# An antibody against a DUF6894 family protein

A tryptophan marks this site on a DUF6894 family protein from Ancylobacter. It ends a strand, just ahead of a glutamate-rich loop, with a helix nearby. All structures and binding effects described here were computed, not measured.

Target sequence: MPIYSFKWSGEELPTEVDLPDEHAAWSEAVMTLGQMLRELDGSFPTEGELEMEVQSETGATVGWISVKTGKGRPPSTHQE

Starting antibody Fv: VH: EVQLQESGPSLVKPSQTLSLTCSVTGDSGSYRYWSWIRKFPGNKLEYMGYIDGDGNPRYHPSLKSRISITRDTSKNQHYLQLSSVTTEDTATYYCANISLDYWGEGTLVTVSA VL: DIVLTQSPATLSVTPGDSVSLSCRASQSVSFFLHWYQQKSHESPRLLIKYAKRLESGIPSRFSGSGSGTDFTLSINSVETEDFGMYFCQQTQQFPVTFGGGTKLEIK

This is the structural model for those sequences.
């Protein structure tokens, strides 16, 4: 069973987890993000960023999640 | 299931080098990071450092001048060396994975003349 | 280094009591705070990761709370197998550090 590595930008050590595939690794990342946001209990900075990267055992990036906060209205994104 | 076992001498004289082996069995071939932790008399735990899959270690700053963590992937083993030991290095030594959810049984090393 | 201060140092209880163990960090560790149990002659056992996430196989009478600098491990209705040492640990900053522990003992 493959090993996936999880590293948050605010944490010094990675976490290694034995998971069946990349889909399971991604689901684990999403679940962990949800837990982290709940545990911050509103204390996340109004202008800040938290990132988690998921890597395969070869070191290749499977994906990443970034949460950003900002004051005022969000910047407009024009996708024409 | 991953299993870890420490081995090495239980008694070391002051000024000598403490050397321990961690042997890993089970589904261990994909794990890249391995840790060493020690527990002093009085229940104080210290994270000593780790070694990654490329053989690059990272050490607790207070130990950096005397510690060496190495690995032999063909034997599925990793090693701890701590030089110039004193009685203050008497502790139970554990190996573990980086997530610290798999631990060896621990081995007591006593530093005594 | 981030100092984790656990209190009380010793907690004497009767089985069936509910208890709370405190861990305070010298600076914010966000949610990168974990709880371990160590019984006599055993290796540490991870109970809770990231302040509140109960590890697989850990009884639901254990729960964690807190963030930043103040953390609590709660045991609802202590059972006889729960007596032993409890440690908190942070992974926010290297070197990673452990608290001094709380001994849970039978009254």
């Amino acid at each position: 069973m493959p090993i996936y590595s999880f590293k948050w930008s605010g944490e010094e050590l990675p976490t290694e987890v034995d998971l069946p595939d990349e889909h399971a690794a991604w689901s684990e990342a999403v679940m962990t993000l949800g837990q982290m946001l709940r545990e911050l209990d509103g204390s996340f900075p109004t202008e800040g960023e938290l990132e988690m990267e998921v890597q395969s055992e070869t070191g290749a990036t499977v994906g990443w999640i970034s949460v950003k906060t900002g004051k005022g209205r969000p910047p407009s994104t024009h996708q024409e | 299931e991953v299993q870890l076992q420490e081995s090495g001498p239980s008694l070391v004289k002051p000024s000598q080098t403490l050397s321990l082996t961690c042997s890993v069995t089970g589904d261990s071939g994909s794990y890249r990071y391995w840790s060493w932790i020690r527990k002093f008399p009085g229940n104080k735990l210290e994270y000593m450092g780790y070694i990654d899959g490329d053989g690059n270690p990272r050490y607790h700053p207070s130990l950096k001048s005397r510690i060496s963590i190495t690995r032999d992937t063909s034997k599925n083993q990793h090693y701890l060396q701590l030089s110039s030991v004193t009685t203050e290095d008497t502790a139970t030594y554990y190996c573990a994975n980086i997530s610290l959810d798999y631990w060896g049984e621990g081995t007591l090393v006593t530093v005594s003349a | 280094d981030i100092v984790l201060t656990q209190s009380p140092a010793t907690l004497s209880v009767t089985p069936g009591d509910s208890v709370s163990l405190s861990c305070r960090a010298s600076q914010s560790v966000s949610f990168f705070l974990h709880w371990y149990q160590q019984k006599s002659h055993e290796s540490p056992r991870l109970l809770i990761k990231y302040a509140k996430r109960l590890e697989s196989g850990i009884p639901s009478r254990f729960s964690g709370s807190g963030s930043g600098t103040d953390f609590t491990l709660s045991i609802n209705s202590v059972e006889t197998e729960d007596f032993g040492m409890y440690f908190c640990q942070q992974t926010q900053q290297f070197p990673v550090t452990f608290g001094g522990g709380t001994k849970l003992e039978i009254k």

H: and L: mark the antibody's heavy and light chains, and target residues carry no prefix. Numbering is sequential along each chain. Each step was made on, and compared with, the working design, the best found up to that point.

## The CDR3 loops and their neighbors

Step 1, H:Ile98→Leu/H:Ser99→Ile/L:Phe32→Ser, was strongly disfavored by the calculation. H:Ile98 had rested on Leu13, Pro14 and Glu16, H:Ser99 had hydrogen-bonded to the Glu16 backbone, and L:Phe32 had covered Trp8, Gly10 and Glu11. With all three altered, no reliable binding arrangement emerged.

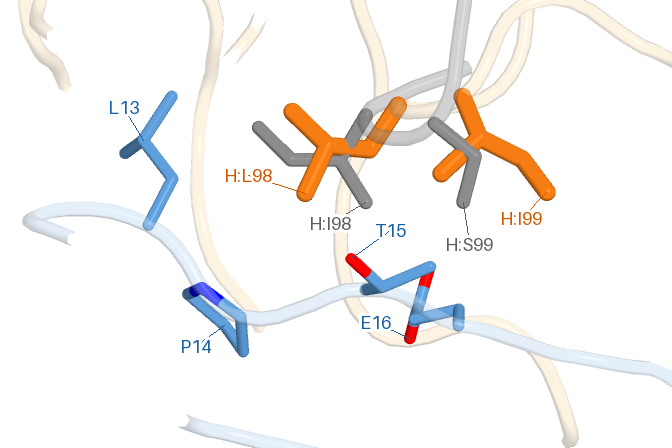
H:Ile98→Leu/H:Ser99→Ile near Leu13, Pro14, Thr15 and Glu16, with old side chains gray, new ones orange and target residues blue. Throughout, dashed lines are the polar contacts of just the one model drawn; a bond that most other predictions lack is treated as absent in the text.

Step 2, H:Gly53→Ser/H:Arg58→Lys, left predicted binding essentially unchanged. Neither residue at H:53 engaged the target steadily, and lysine preserved the salt bridge to Glu12, suggesting that either positive side chain could serve. The swaps were not kept.

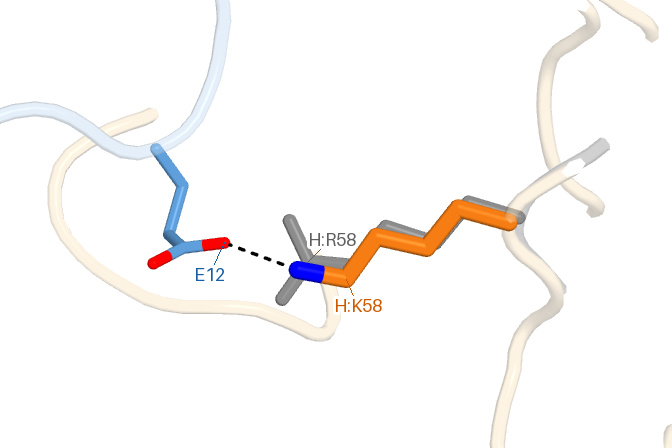
H:Arg58→Lys beside Glu12.

With H:Ile98→Leu/L:Thr91→Val in step 3, the modelled interface deteriorated sharply. L:Thr91 had hydrogen-bonded to Glu11 and, backbone to backbone, to Glu12. Valine lacks its hydroxyl, but the complex was too uncertain to show which swap mattered.

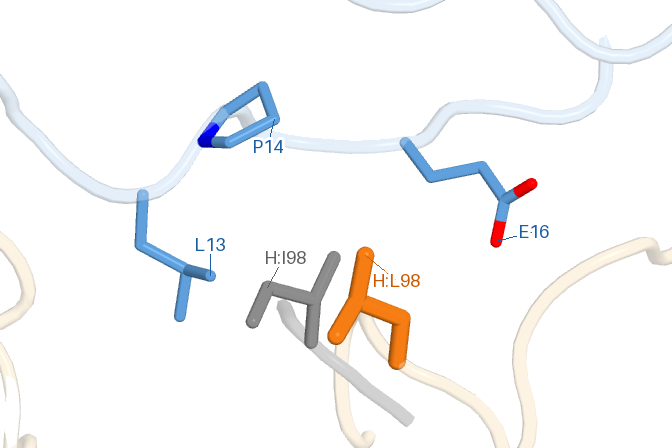
H:Ile98→Leu beside Leu13, Pro14 and Glu16.

Step 4 combined H:Arg58→Lys/H:Ile98→Leu, and predicted binding was reduced. Lysine again paired with Glu12, while leucine retained Leu13 and Pro14 but lost Glu16. Since lysine had been tolerated in step 2, leucine was the likelier cause; isoleucine, branching closer to the backbone, may fit this surface better.

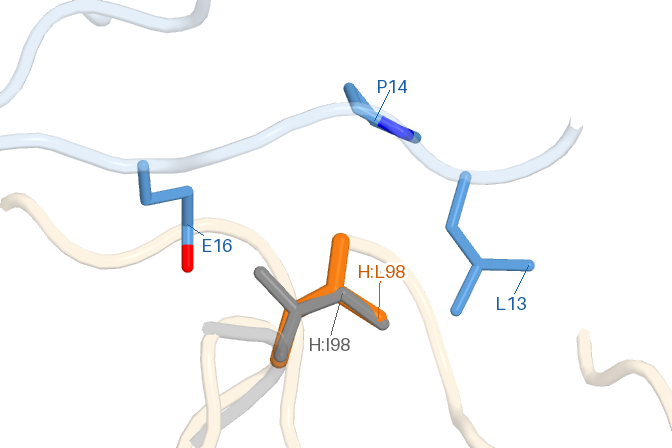
H:Ile98→Leu with Leu13, Pro14 and Glu16.

## The surface around Trp8 and Glu11

Step 5, L:Ser30→Asp/L:Gln92→Phe, was disfavored. Position L:30 had no lasting contact before or after, and phenylalanine lay against Gly10 where glutamine had only grazed the loop. These contacts did not explain the loss, though extra negative charge may suit an acidic target poorly.

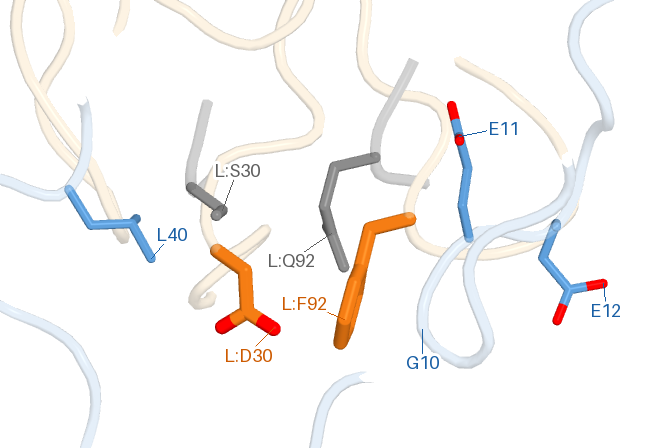
L:Gln92→Phe/L:Ser30→Asp with Gly10, Glu11, Glu12 and Leu40.

After L:Tyr50→Asn/L:Gln92→Asn in step 6, predicted binding fell. L:Tyr50 had lain against Glu11 and hydrogen-bonded to it and Thr15, whereas the shorter asparagine touched only Met36. A new hydrogen bond from L:Asn92 to the Gly10 backbone apparently did not compensate.

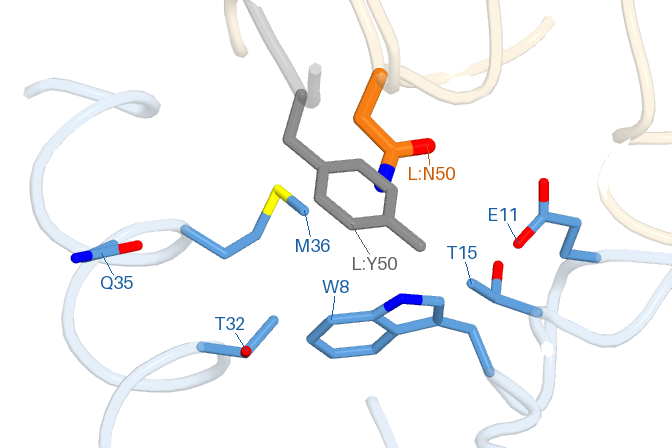
L:Tyr50→Asn among Trp8, Glu11, Thr15, Thr32, Gln35 and Met36.

Step 7, H:Ile98→Tyr/L:Arg53→Glu/L:Thr91→Val, greatly reduced predicted binding. L:Arg53 had formed a salt bridge with Glu28, hydrogen-bonded to Thr32 and leaned on Gln35. Charge reversal there, extra bulk at H:98 or the missing hydroxyl could each have contributed, but no dependable complex was obtained.

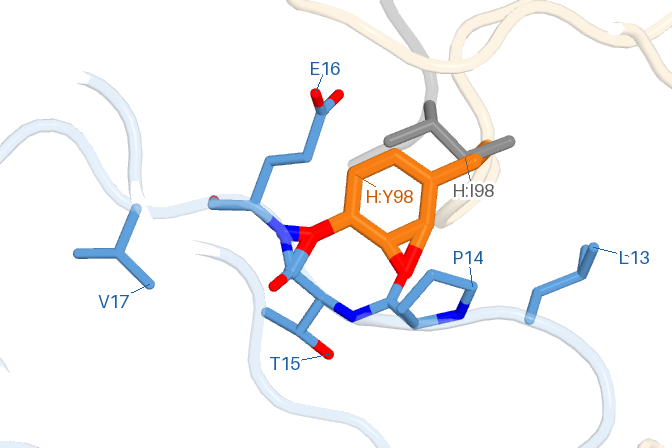
H:Ile98→Tyr near Leu13, Pro14, Thr15, Glu16 and Val17.

The calculation strongly disfavored step 8, L:Phe32→Arg/L:Arg53→Tyr. The new arginine met Glu12 instead of Trp8, Gly10 and Glu11, and the tyrosine found no stable partner. L:Tyr50 lost Glu11, while H:Arg58 switched from Glu12 to Glu11, suggesting that the whole binder had shifted.

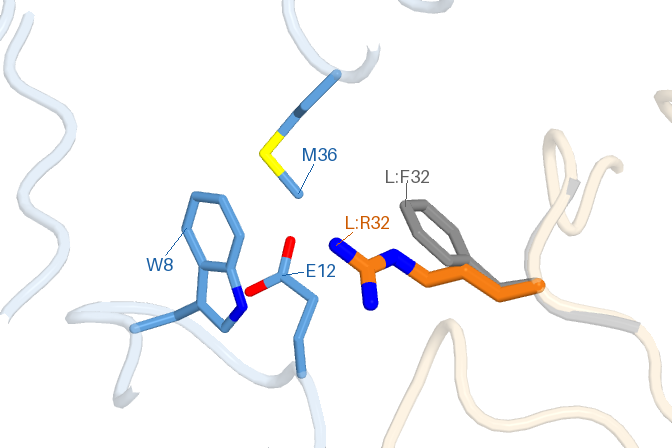
L:Phe32→Arg with Trp8, Glu12 and Met36, the old binder overlaid on the new pose.

In step 9, H:Tyr31→Gly/L:Phe32→Asn, the modelled interface deteriorated severely. Glycine gave up the tyrosine's packing on Ile3 and Glu16, asparagine retained only Glu11, and L:Tyr50 again lost Glu11. Every replacement of L:Phe32 had accompanied a large loss, suggesting a need for its flat ring beside Trp8, although none was tested alone.

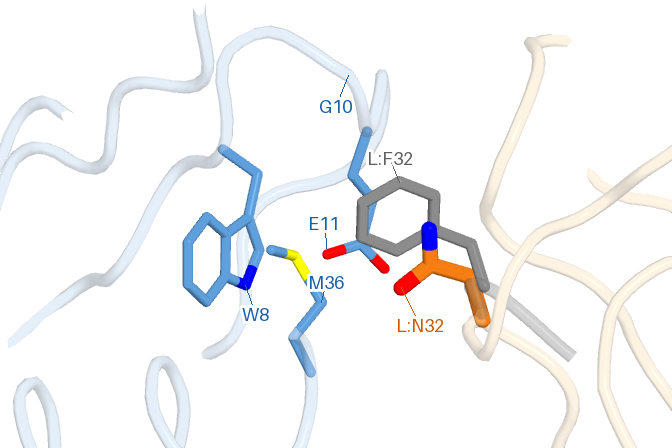
L:Phe32→Asn beside Trp8, Gly10, Glu11 and Met36.

## The stretch from Glu12 to Asp18

In step 10, H:Tyr33→Ser/L:Phe94→His, predicted binding improved. Tyrosine had packed against Pro14 and Glu16; the small serine instead hydrogen-bonded to Glu16 through both backbone and side chain. Histidine kept Glu12 but released Leu13, and H:Arg32 gained Ile3 and a salt bridge to Asp18. Closer polar pairing along this strand may have helped. Both swaps entered the working design.

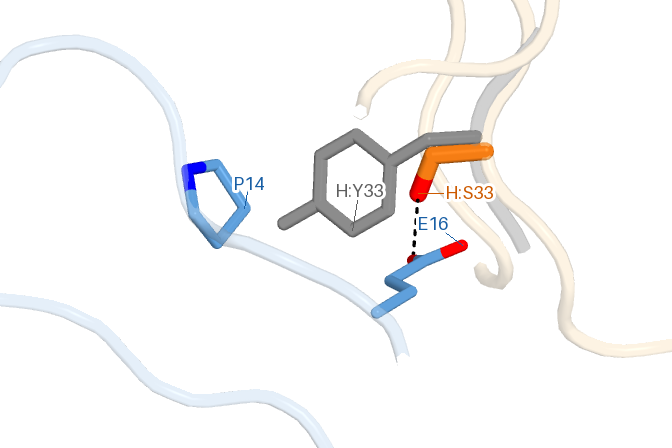
H:Tyr33→Ser beside Pro14 and Glu16.

Step 11, H:Tyr50→Trp/L:Thr91→Ile/L:Gln92→Asp, was disfavored. Tryptophan still met Leu13, and isoleucine preserved the threonine's packing and backbone bond but not its hydrogen bond to Glu11. Aspartate lost the bonds L:Gln92 now made to the Gly10 and Glu12 backbones, and its charge may have been repelled by the loop's glutamates.

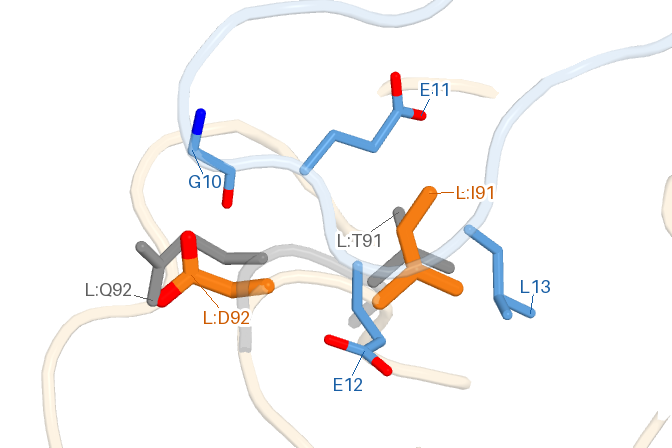
L:Thr91→Ile/L:Gln92→Asp along Gly10, Glu11, Glu12 and Leu13.

H:Ser33→Tyr/H:Arg58→Lys/L:Arg53→Ser, in step 12, made little difference to predicted binding and was not adopted. Tyrosine regained Pro14 and kept the backbone bond to Glu16, and lysine held Glu12. L:Arg53 had by then only packed on Gln35, so shortening it probably sacrificed little. Serine at H:33 was evidently not indispensable.

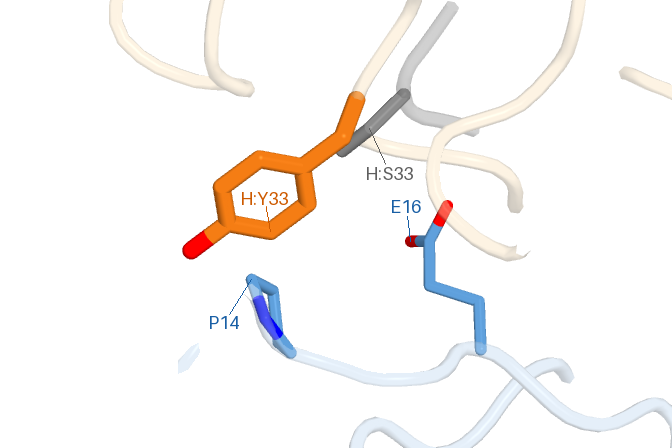
H:Ser33→Tyr next to Pro14 and Glu16.

With H:Ser33→Tyr/H:Leu100→Arg in step 13, the modelled interface deteriorated. Unlike the leucine, which had no steady contact, arginine reached Glu16 and formed a salt bridge with Asp18. However, H:Arg32 lost Asp18, and tyrosine lay on Leu13 and Pro14 without serine's bonds to Glu16. The new arginine may have disturbed pairing along the strand.

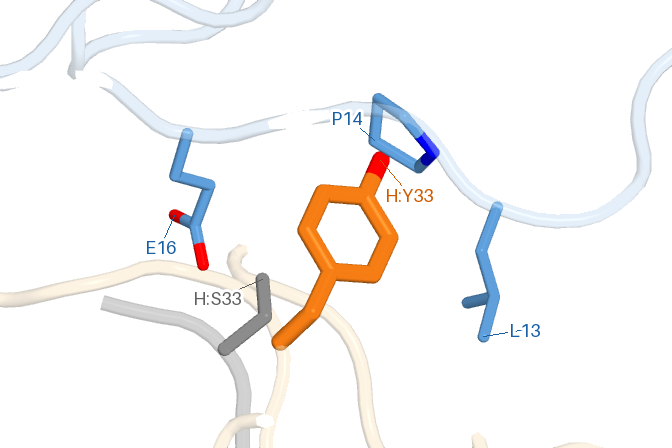
H:Ser33→Tyr with Leu13, Pro14 and Glu16.

Step 14, H:Ser33→Asn/H:Tyr50→Met/L:Val96→Leu, reduced predicted binding markedly. Asparagine reproduced serine's bonds to Glu16, but methionine scarcely reached Leu13, which the tyrosine ring had covered. Leucine touched Glu12 as well as valine's partner, Leu13. A poorer hydrophobic fit around Leu13 was a plausible cause.

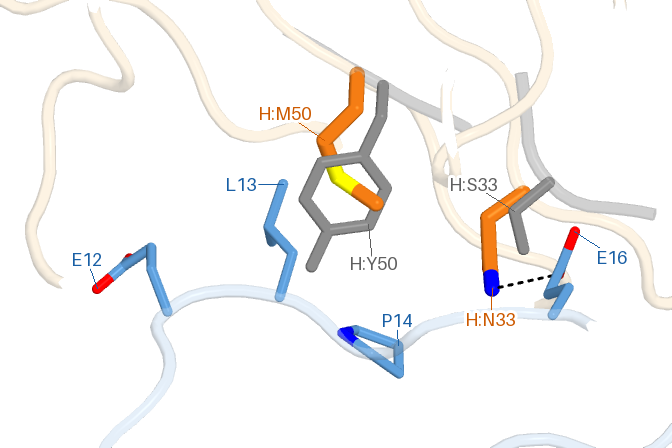
H:Ser33→Asn/H:Tyr50→Met near Glu12, Leu13, Pro14 and Glu16.

## The helix and the edges of the site

Step 15, L:Arg53→Phe/L:His94→Phe, was favored by the calculation. Where arginine had touched only Gln35, phenylalanine spread across Gln35, Met36 and Glu39; L:Phe94 met Glu12 just as histidine had. Broader nonpolar contact with the helix was the likelier benefit, although the similar tyrosine had found no hold there in step 8, when L:Phe32 was also replaced. Both swaps were carried forward.

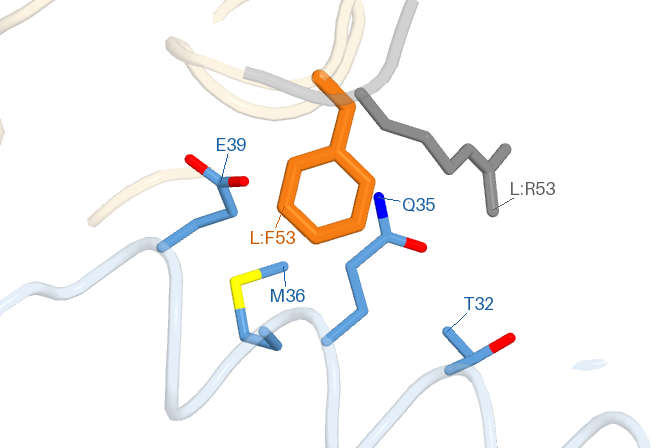
L:Arg53→Phe beside Thr32, Gln35, Met36 and Glu39.

For step 16, H:Ser30→Arg/L:Thr91→Gly/L:Gln92→Ser, predicted binding improved. Arginine took over the Asp18 salt bridge from H:Arg32, where serine had lacked a steady contact, and H:Arg32 gained hydrogen bonds involving Glu16 and Glu57. Glycine lost threonine's contacts with Glu11 but retained the backbone bond to Glu12, showing that the hydroxyl was dispensable here. L:Ser92, like glutamine, only brushed the loop. All three swaps were kept, and their contributions could not be separated.

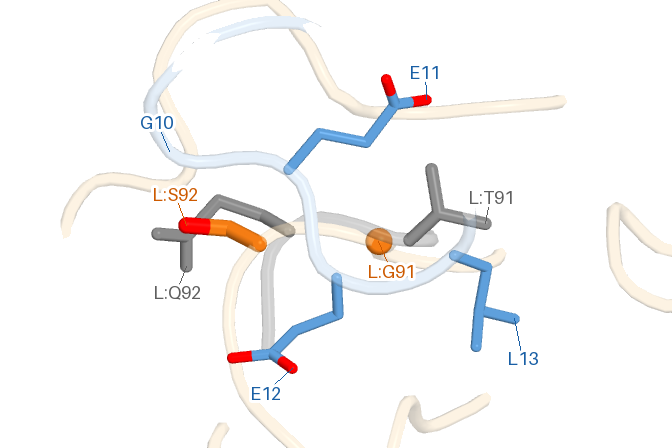
L:Thr91→Gly/L:Gln92→Ser along Gly10, Glu11, Glu12 and Leu13.

## What the target asks of a binder

The best design came from step 16 and differed from the start by H:Ser30→Arg/H:Tyr33→Ser/L:Arg53→Phe/L:Thr91→Gly/L:Gln92→Ser. Its predicted binding was greatly improved, and its interface was modelled with confidence.

Final antibody Fv: VH: EVQLQESGPSLVKPSQTLSLTCSVTGDSGRYRSWSWIRKFPGNKLEYMGYIDGDGNPRYHPSLKSRISITRDTSKNQHYLQLSSVTTEDTATYYCANISLDYWGEGTLVTVSA VL: DIVLTQSPATLSVTPGDSVSLSCRASQSVSFFLHWYQQKSHESPRLLIKYAKFLESGIPSRFSGSGSGTDFTLSINSVETEDFGMYFCQQGSQFPVTFGGGTKLEIK

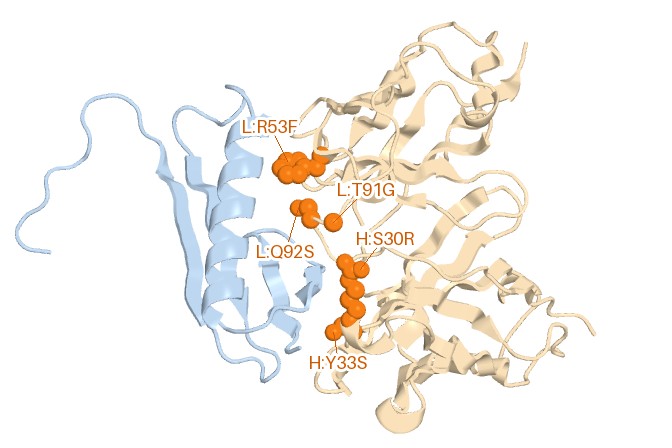
The final complex, with the target pale blue, the binder pale orange and side chains that differ from the start as orange spheres.

The predictions favored aromatic cover around Trp8, Glu11 and the helix, supplied by L:Phe31, L:Phe32, L:Tyr50 and L:Phe53. They favored a hydrophobic seat for Leu13, including H:Tyr50 and L:Val96, and isoleucine at H:98 against Pro14 and Glu16.

The favored polar contacts were hydrogen bonds to Glu16 from H:Arg32 and H:Ser33, a backbone bond from a small L:91 to Glu12, and positive side chains at H:58 and H:30 facing Glu12 and Asp18.

The predictions argued against replacing L:Phe32, H:Ile98 or Tyr50 of either chain, and against nonpolar branched residues at L:91, arginine at H:100 or added acidic side chains. Because swaps always came in groups, each of these preferences remained an inference.